# Nanobody mutations against a Micrococcaceae DUF4333 domain

The target was a DUF4333 domain-containing protein from Micrococcaceae.

Target sequence: MQAPITSTILAVAIAAAGGSYVLEDGINKAHLHNLTADVENCRLELTADFGFTGGHRTQAQASAEVAACKVSSGTLLTVRVAPGGYDYSITGTSVDLPGYTATMDTAAGGGIVIAPPAA

Starting nanobody (VHH), numbered sequentially along the chain: QVQLQESGGGLVQAGGSLRLTCALSERLTSNSYPGWFRQPPGKEREFVASLSSSGSRAHYTDSVKGRFTISRDNAENTLYLQMNSLKTEDTAVYYCAALRVLSGPGDDYEFYWGQGTQVTVSS

Folding the sequences together gives this model.
């Protein structure tokens, strides 16, 4: 299990959400860390699975693999496979972070992007 | 750098069983994934089976599901492939592999390969 991703993910979240948001928005930093870790850990498993099979998956195969990923309580992960079957994105949500999403997209370089609730 | 060495190959009649063993020179890291490939005569190397990092999930190519079982023993740094109900089309050189997921942008990985062990299934 990978634990030490807080600094990298916080930097991405700060760029996406701006500055010192964690003090005023009611965001539980532990829940955000768990959500981003859940997405990252599942990405590692899918990277290996895609690597063993030549980098190609159907949507059904990818969905089954994501459903098998171990995640924190309250986390839901979904996956979308791009046309051609080589690129994919994983999106995570958590009951503890209403309206937030954490998304990893291989076509966009694979970093995790945090999106706050829509206004 | 991990080194992999297969053993347990040989000649077996169709319907028989064989257990392949892969000795790893060191314990796999959490971002390394063990697996098996095979290369049938005149064909490209193809995926057979792989394990998740914890070893709790296994993936198989369709043609071996229900007949082959991948497992590992972390205390002995050993990977196994139990092959049951063997068919002549299972004849191939079998390779132990480790896939290491690389850090950084993208979806990068690299393979480490064993030398291969011959499995021949006669009718």
């Amino acid at each position: 299990m990978q634990a030490p991703i807080t600094s990298t993910i916080l930097a991405v979240a700060i760029a996406a959400a701006g500055g010192s948001y964690v003090l005023e928005d009611g965001i539980n930093k532990a829940h955000l860390h768990n959500l981003t870790a859940d997405v990252e850990n599942c990405r590692l498993e899918l990277t290996a699975d895609f690597g063993f099979t030549g980098g190609h998956r159907t949507q059904a195969q990818a969905s089954a693999e994501v459903a098998a990923c171990k995640v924190s309580s309250g986390t839901l992960l979904t996956v979308r496979v791009a046309p051609g079957g080589y690129d994919y994105s994983i999106t995570g949500t958590s009951v503890d972070l209403p309206g937030y999403t954490a998304t990893m997209d291989t076509a966009a370089g694979g970093g995790i992007v945090i999106a706050p609730p829509a206004a | 750098q991990v080194q992999l060495q297969e053993s347990g190959g040989g000649l077996v009649q169709a319907g028989g069983s064989l257990r392949l063993t892969c000795a790893l020179s060191e314990r796999l890291t959490s971002n390394s994934y063990p697996g098996w490939f095979r290369q049938p005569p005149g064909k490209e190397r193809e995926f057979v089976a792989s394990l998740s990092s914890s070893g709790s999930r296994a993936h198989y190519t369709d043609s071996v599901k229900g007949r082959f079982t991948i497992s590992r023993d972390n205390a002995e740094n050993t990977l196994y492939l139990q092959m049951n109900s063997l068919k002549t089309e299972d004849t191939a050189v079998y390779y132990c592999a480790a896939l290491r997921v690389l850090s950084g942008p993208g979806d990068d990985y690299e393979f480490y390969w064993g030398q291969g062990t011959q499995v021949t299934v006669s009718s």

All structures and all changes in binding came from prediction rather than measurement.

## CDR1 and CDR3 along the target helix

Step 1, Y33N+G106E+F111V, was predicted to be very harmful. In the starting design, the first template, Y33 of CDR1 lay against target E45, A48 and F52. In CDR3, F111 covered target G51 and F52, and the backbone of G106 hydrogen-bonded to target R43 and G109. The mutant yielded no reliable complex. Losing aromatic surface and replacing a flexible glycine could each have mattered, but their effects could not be separated.

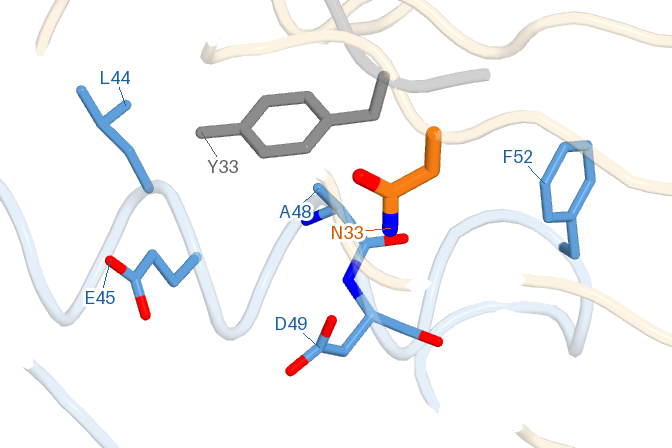
Y33N near target L44, E45, A48, D49 and F52, with the old side chain in gray, the new one in orange and target residues in blue. These views use one predicted model apiece and draw its polar contacts as dashes; the text goes by what most predictions agree on, which may be fewer bonds.

In step 2, Y33F raised computed binding and became the template. The CDR1 ring kept its contacts with target E45, A48 and F52 and also reached L44. In CDR2, binder R57 gained a salt bridge to target E65 and a hydrogen bond to the backbone of A68, while binder H59 gained a hydrogen bond to E65. Removing the hydroxyl probably let the ring settle better on this largely nonpolar patch.

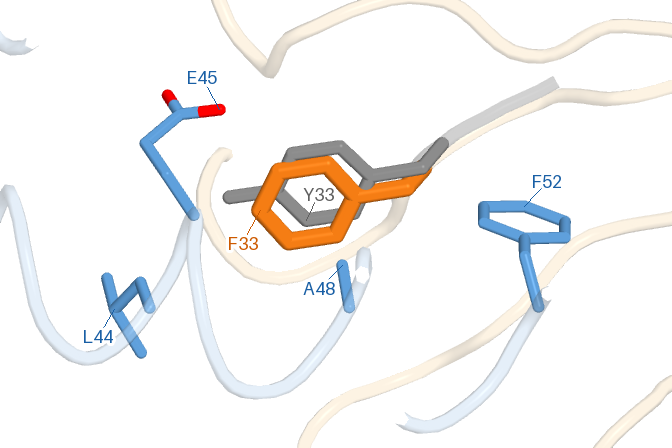
Y33F with target L44, E45, A48 and F52.

With V101I in step 3, computed binding went down. This CDR3 residue rested on target L44 and T47 both before and after, so the extra carbon found no new partner. Meanwhile, binder R57 and H59 lost their polar links to target E65. The larger side chain may have nudged the nanobody out of position.

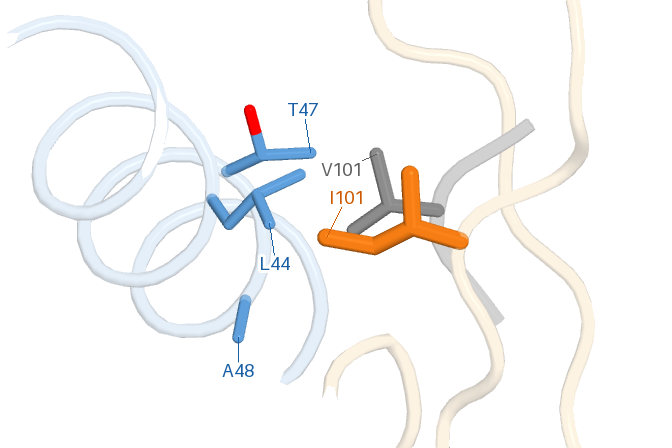
V101I beside target L44, T47 and A48.

Step 4 introduced Y109T, which was expected to hurt. The CDR3 tyrosine had lain over target G51, whereas threonine only grazed T47, and the same CDR2 links to target E65 disappeared. A glycine leaves the helix surface exposed, and a broad ring probably covered it better than a short, branched side chain could.

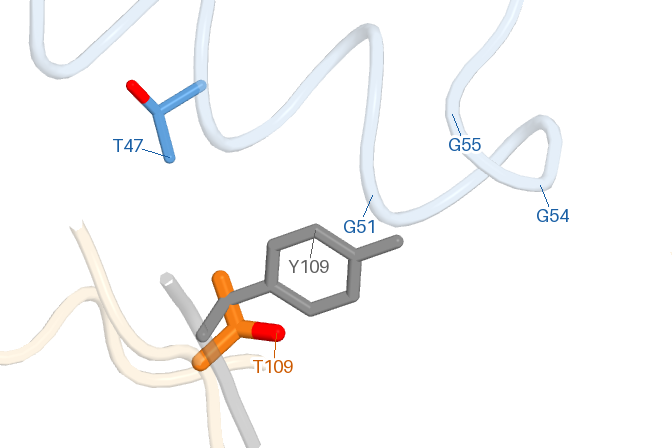
Y109T near target T47, G51, G54 and G55.

## Contacts across the three CDRs

In step 5, G106N+D107Y+Y109E underperformed the template by a wide margin in silico. These CDR3 positions had supplied the backbone hydrogen bonds of G106, the contacts of D107 with target T47, Y88 and T106, and the ring over target G51. No dependable binding geometry emerged, so the loss could not be traced to one mutation.

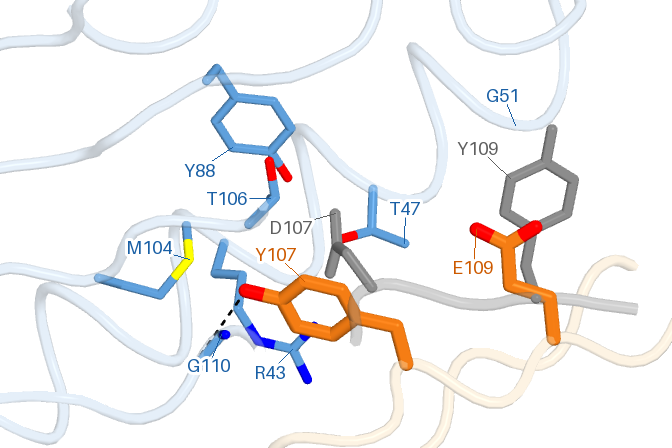
D107Y and Y109E among target R43, T47, G51, Y88 and T106.

Computed binding fell steeply with F33L+S52R+G106M in step 6. The set exchanged the CDR1 ring for leucine, put a long cation in CDR2 where serine had only brushed target E45, and again replaced the CDR3 glycine. The complex could not be modelled with confidence, leaving it unknown whether arginine could pair with the nearby target acids.

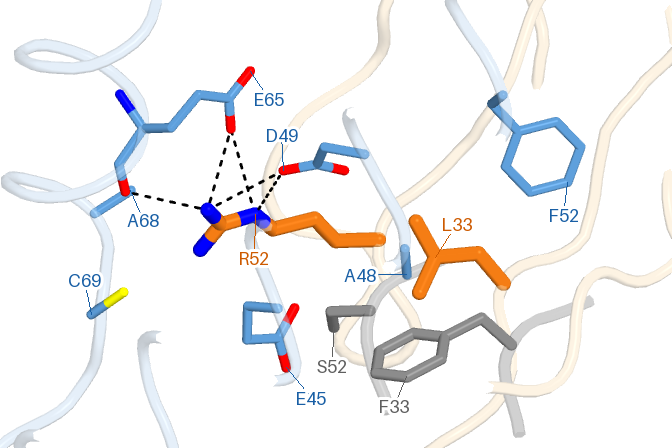
F33L and S52R near target E45, A48, D49, F52 and E65.

Step 7 combined H59K+V101Y+D107S and was predicted to hurt badly. In the template, H59 hydrogen-bonded to target E65, V101 met target L44 and T47, and D107 lay against target T47, Y88 and T106. The mutant had no trustworthy placement. Crowding by tyrosine at 101 would fit the result for isoleucine, although the other mutations could also have been responsible.

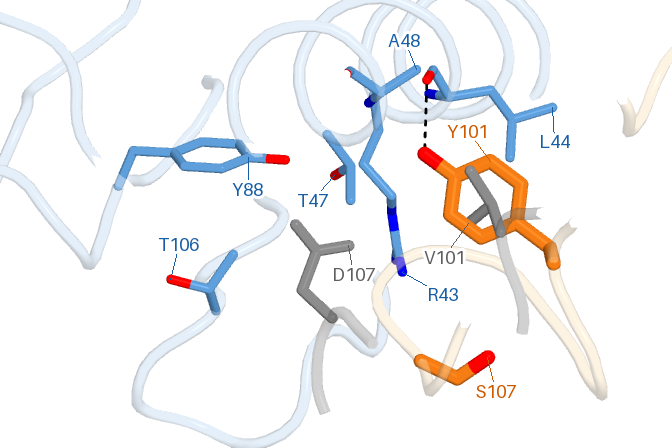
V101Y and D107S with target R43, L44, T47, A48, Y88 and T106.

## Around target F52

F33H, in step 8, lowered computed binding sharply. Histidine still touched target A48 and F52 and made a hydrogen bond to E45, but it no longer reached L44. Binder R57 traded its links to target E65 and A68 for a salt bridge to D49, binder H59 lost its bond to E65, and binder P105 came against target G109. The new contacts apparently did not make up for a smaller, more polar ring on a hydrophobic patch.

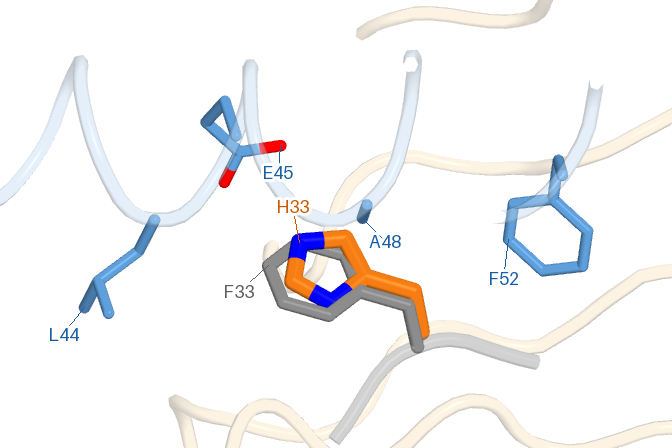
F33H against target L44, E45, A48 and F52.

Step 9 tested F111E, which was predicted to be highly harmful. The CDR3 phenylalanine had covered target G51 and F52, and with glutamate no credible complex was obtained. The mutation removed aromatic packing and placed a charge beside a nonpolar surface, where shedding water would probably be costly.

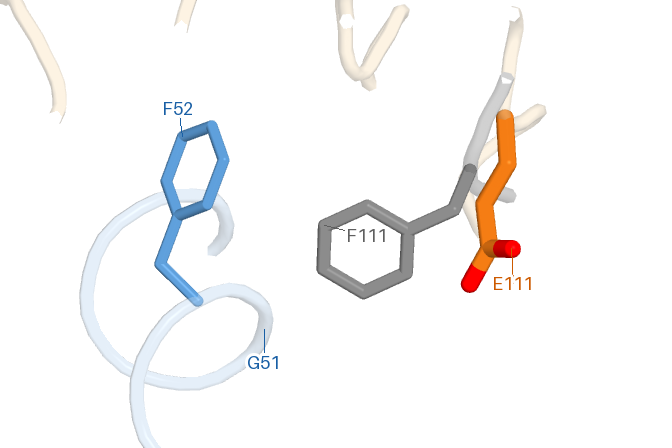
F111E next to target G51 and F52.

In step 10, S50G strongly underperformed in silico. The CDR2 serine had been in close contact with target F52, which glycine scarcely reached. Binder R57 lost its salt bridges to target E45 and E65 and its bond to the A68 backbone, gaining a salt bridge to D49 instead. Even this small side chain seemed to matter, perhaps by filling space beside F52 or by steadying the start of CDR2.

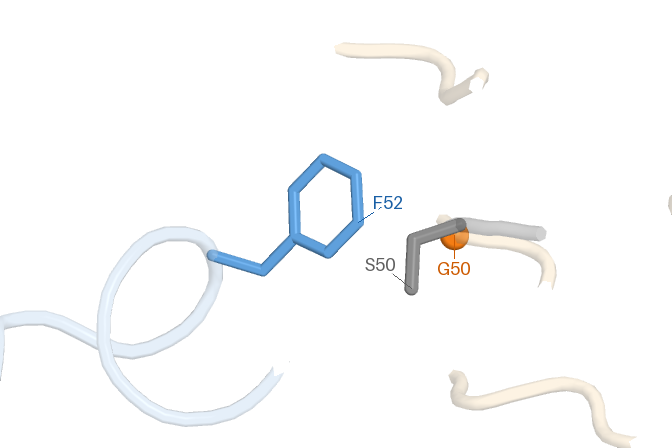
S50G beside target F52.

F33N was expected to hurt severely in step 11. In place of the ring spanning target L44, E45, A48 and F52, a small amide left no reliable model of the complex. The single mutations at this position thus ordered phenylalanine above tyrosine, with histidine and asparagine far below phenylalanine, suggesting a preference for a large, nonpolar ring.

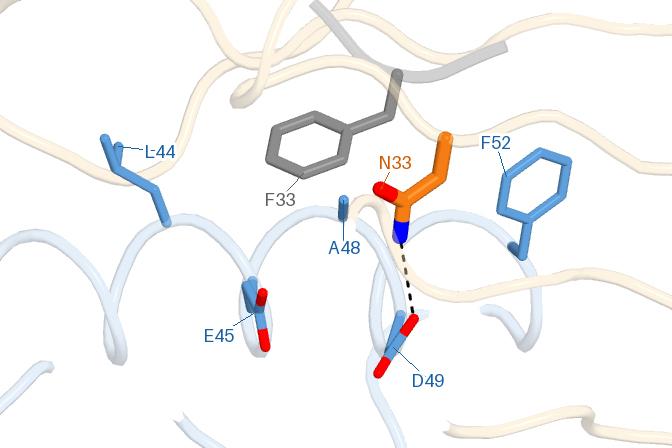
F33N near target L44, E45, A48, D49 and F52.

## CDR2 and the acidic patch

Step 12, H59N, was predicted to be helpful and was carried forward. Histidine had hydrogen-bonded to target E65, whereas asparagine bonded to both D49 and E65. Binder R57 formed a salt bridge with target D49 and now simply rested against E65, giving up its salt bridge there and its contacts with A68. The compact amide probably fitted well between the carboxylates. The step also showed that the R57–E65 salt bridge, lost in several weaker designs, was not required for a predicted gain.

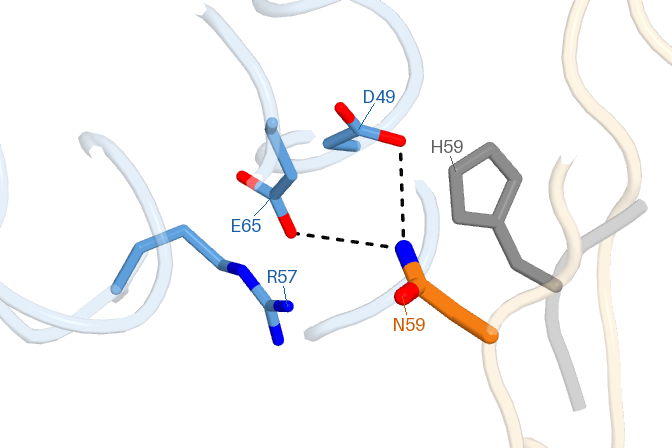
H59N with target D49, R57 and E65.

## CDR3 and the neighbouring CDR1 residues

In step 13, S32Q+P105S+D107L outperformed the template in silico and replaced it. Position 32 in CDR1 made no stable target contact with either residue, and position 105 in CDR3 only skimmed the target loop around G110. D107 had by then only faint contacts with target R43, T47 and T106, whereas leucine nestled against T47, F50, Y88 and T106. Binder V101 also regained contact with target A48. A nonpolar side chain in this partly aromatic pocket was the most plausible source of the gain, but D107L was never tested alone.

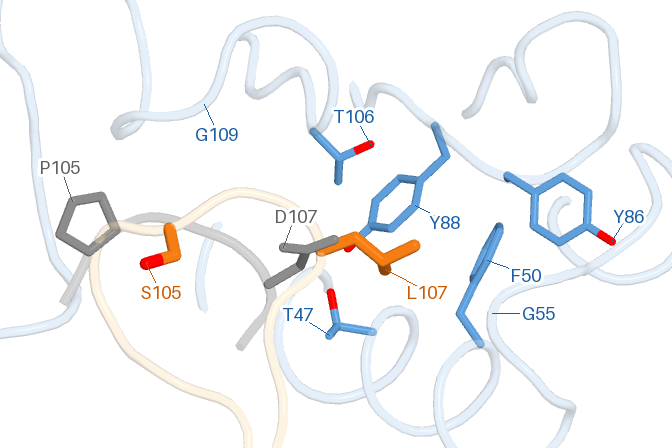
D107L and P105S near target T47, F50, Y88, T106 and G109.

Computed binding dropped with S30R+L99M+L102T in step 14. In CDR1, arginine hydrogen-bonded to target N41, where serine had just grazed L44. In CDR3, methionine kept the contacts of L99 with target A48, G51 and F52, but T102 lost the backbone hydrogen bond that L102 had made to target R43. Binder L107 also withdrew from target F50 and Y88. A loosened CDR3 may have outweighed the added CDR1 bond.

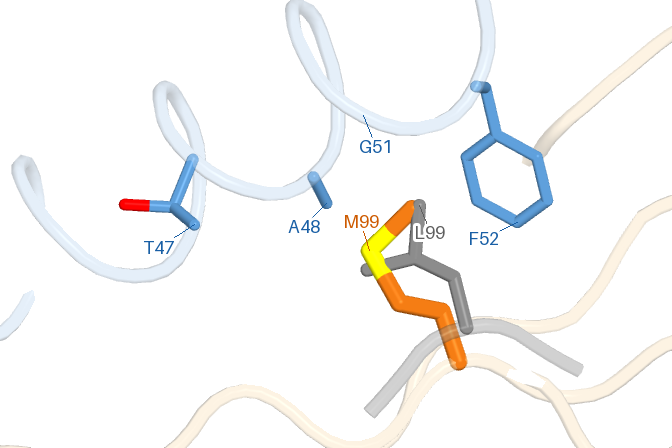
L99M against target T47, A48, G51 and F52.

Step 15, L99M+S103T+Y109V, was predicted to be harmful. Within CDR3, methionine again preserved the contacts of L99, and position 103 remained at the fringe of target R43. Valine at 109 left target G51 and only brushed T47, and binder F111 also lost contact with G51. Uncovering that glycine echoed Y109T and was a likely cause, though a cost from L99M or S103T could not be excluded.

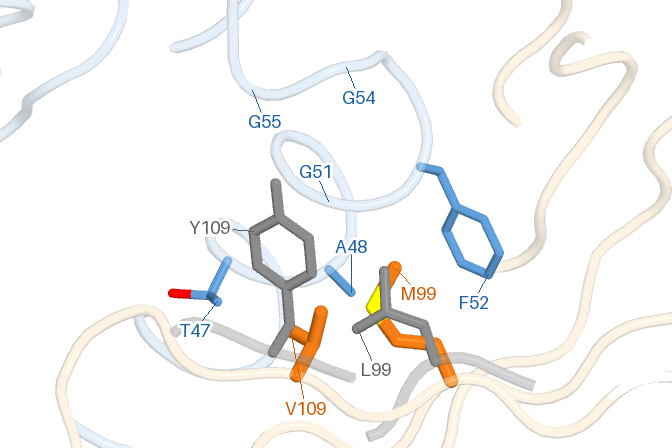
L99M and Y109V near target T47, A48, G51 and F52.

## The complex and the target's preferences

The best design was the template from step 13, carrying S32Q+Y33F+H59N+P105S+D107L. Its predicted binding was far better than that of the starting nanobody, and its interface was modelled with confidence.

Final sequence: QVQLQESGGGLVQAGGSLRLTCALSERLTSNQFPGWFRQPPGKEREFVASLSSSGSRANYTDSVKGRFTISRDNAENTLYLQMNSLKTEDTAVYYCAALRVLSGSGLDYEFYWGQGTQVTVSS

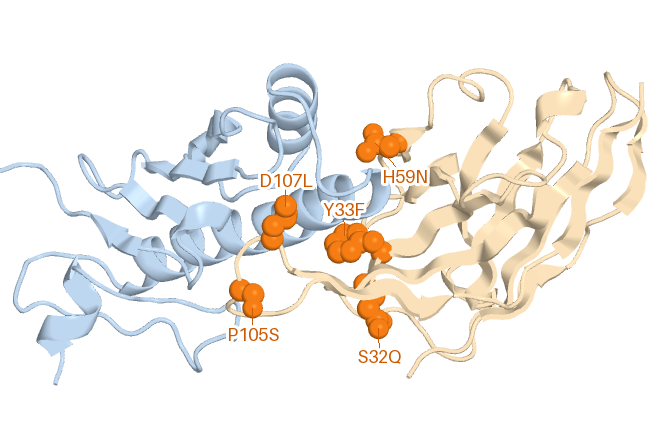
The whole final complex, with the target in pale blue, the binder in pale orange and side chains that differ from the start as orange spheres.

The predictions favored a mostly nonpolar cover for the target helix running from R43 to T53. Target F52 was surrounded by binder F33, S50, L99 and F111 and by framework F37 and F47. Phenylalanine was the best residue tried at binder position 33, the rings of Y109 and F111 lay over target G51, and valine did better than isoleucine at 101. Leucine at 107 appeared to suit the pocket formed by target T47, F50, Y88 and T106, although that evidence came from a combined step.

At the polar margins, the models favored hydrogen-bond donors and a positive charge facing the target acids. Binder S53 bonded to E45, binder R57 paired with E45 and D49, and binder N59 linked D49 and E65. The L102 backbone held target R43.

The predictions argued against small polar residues at binder position 33, a negative charge at 111, short side chains at 109 and glycine at 50. Every design that replaced binder G106 also fared much worse, but always alongside other mutations, so keeping that glycine was only a precaution.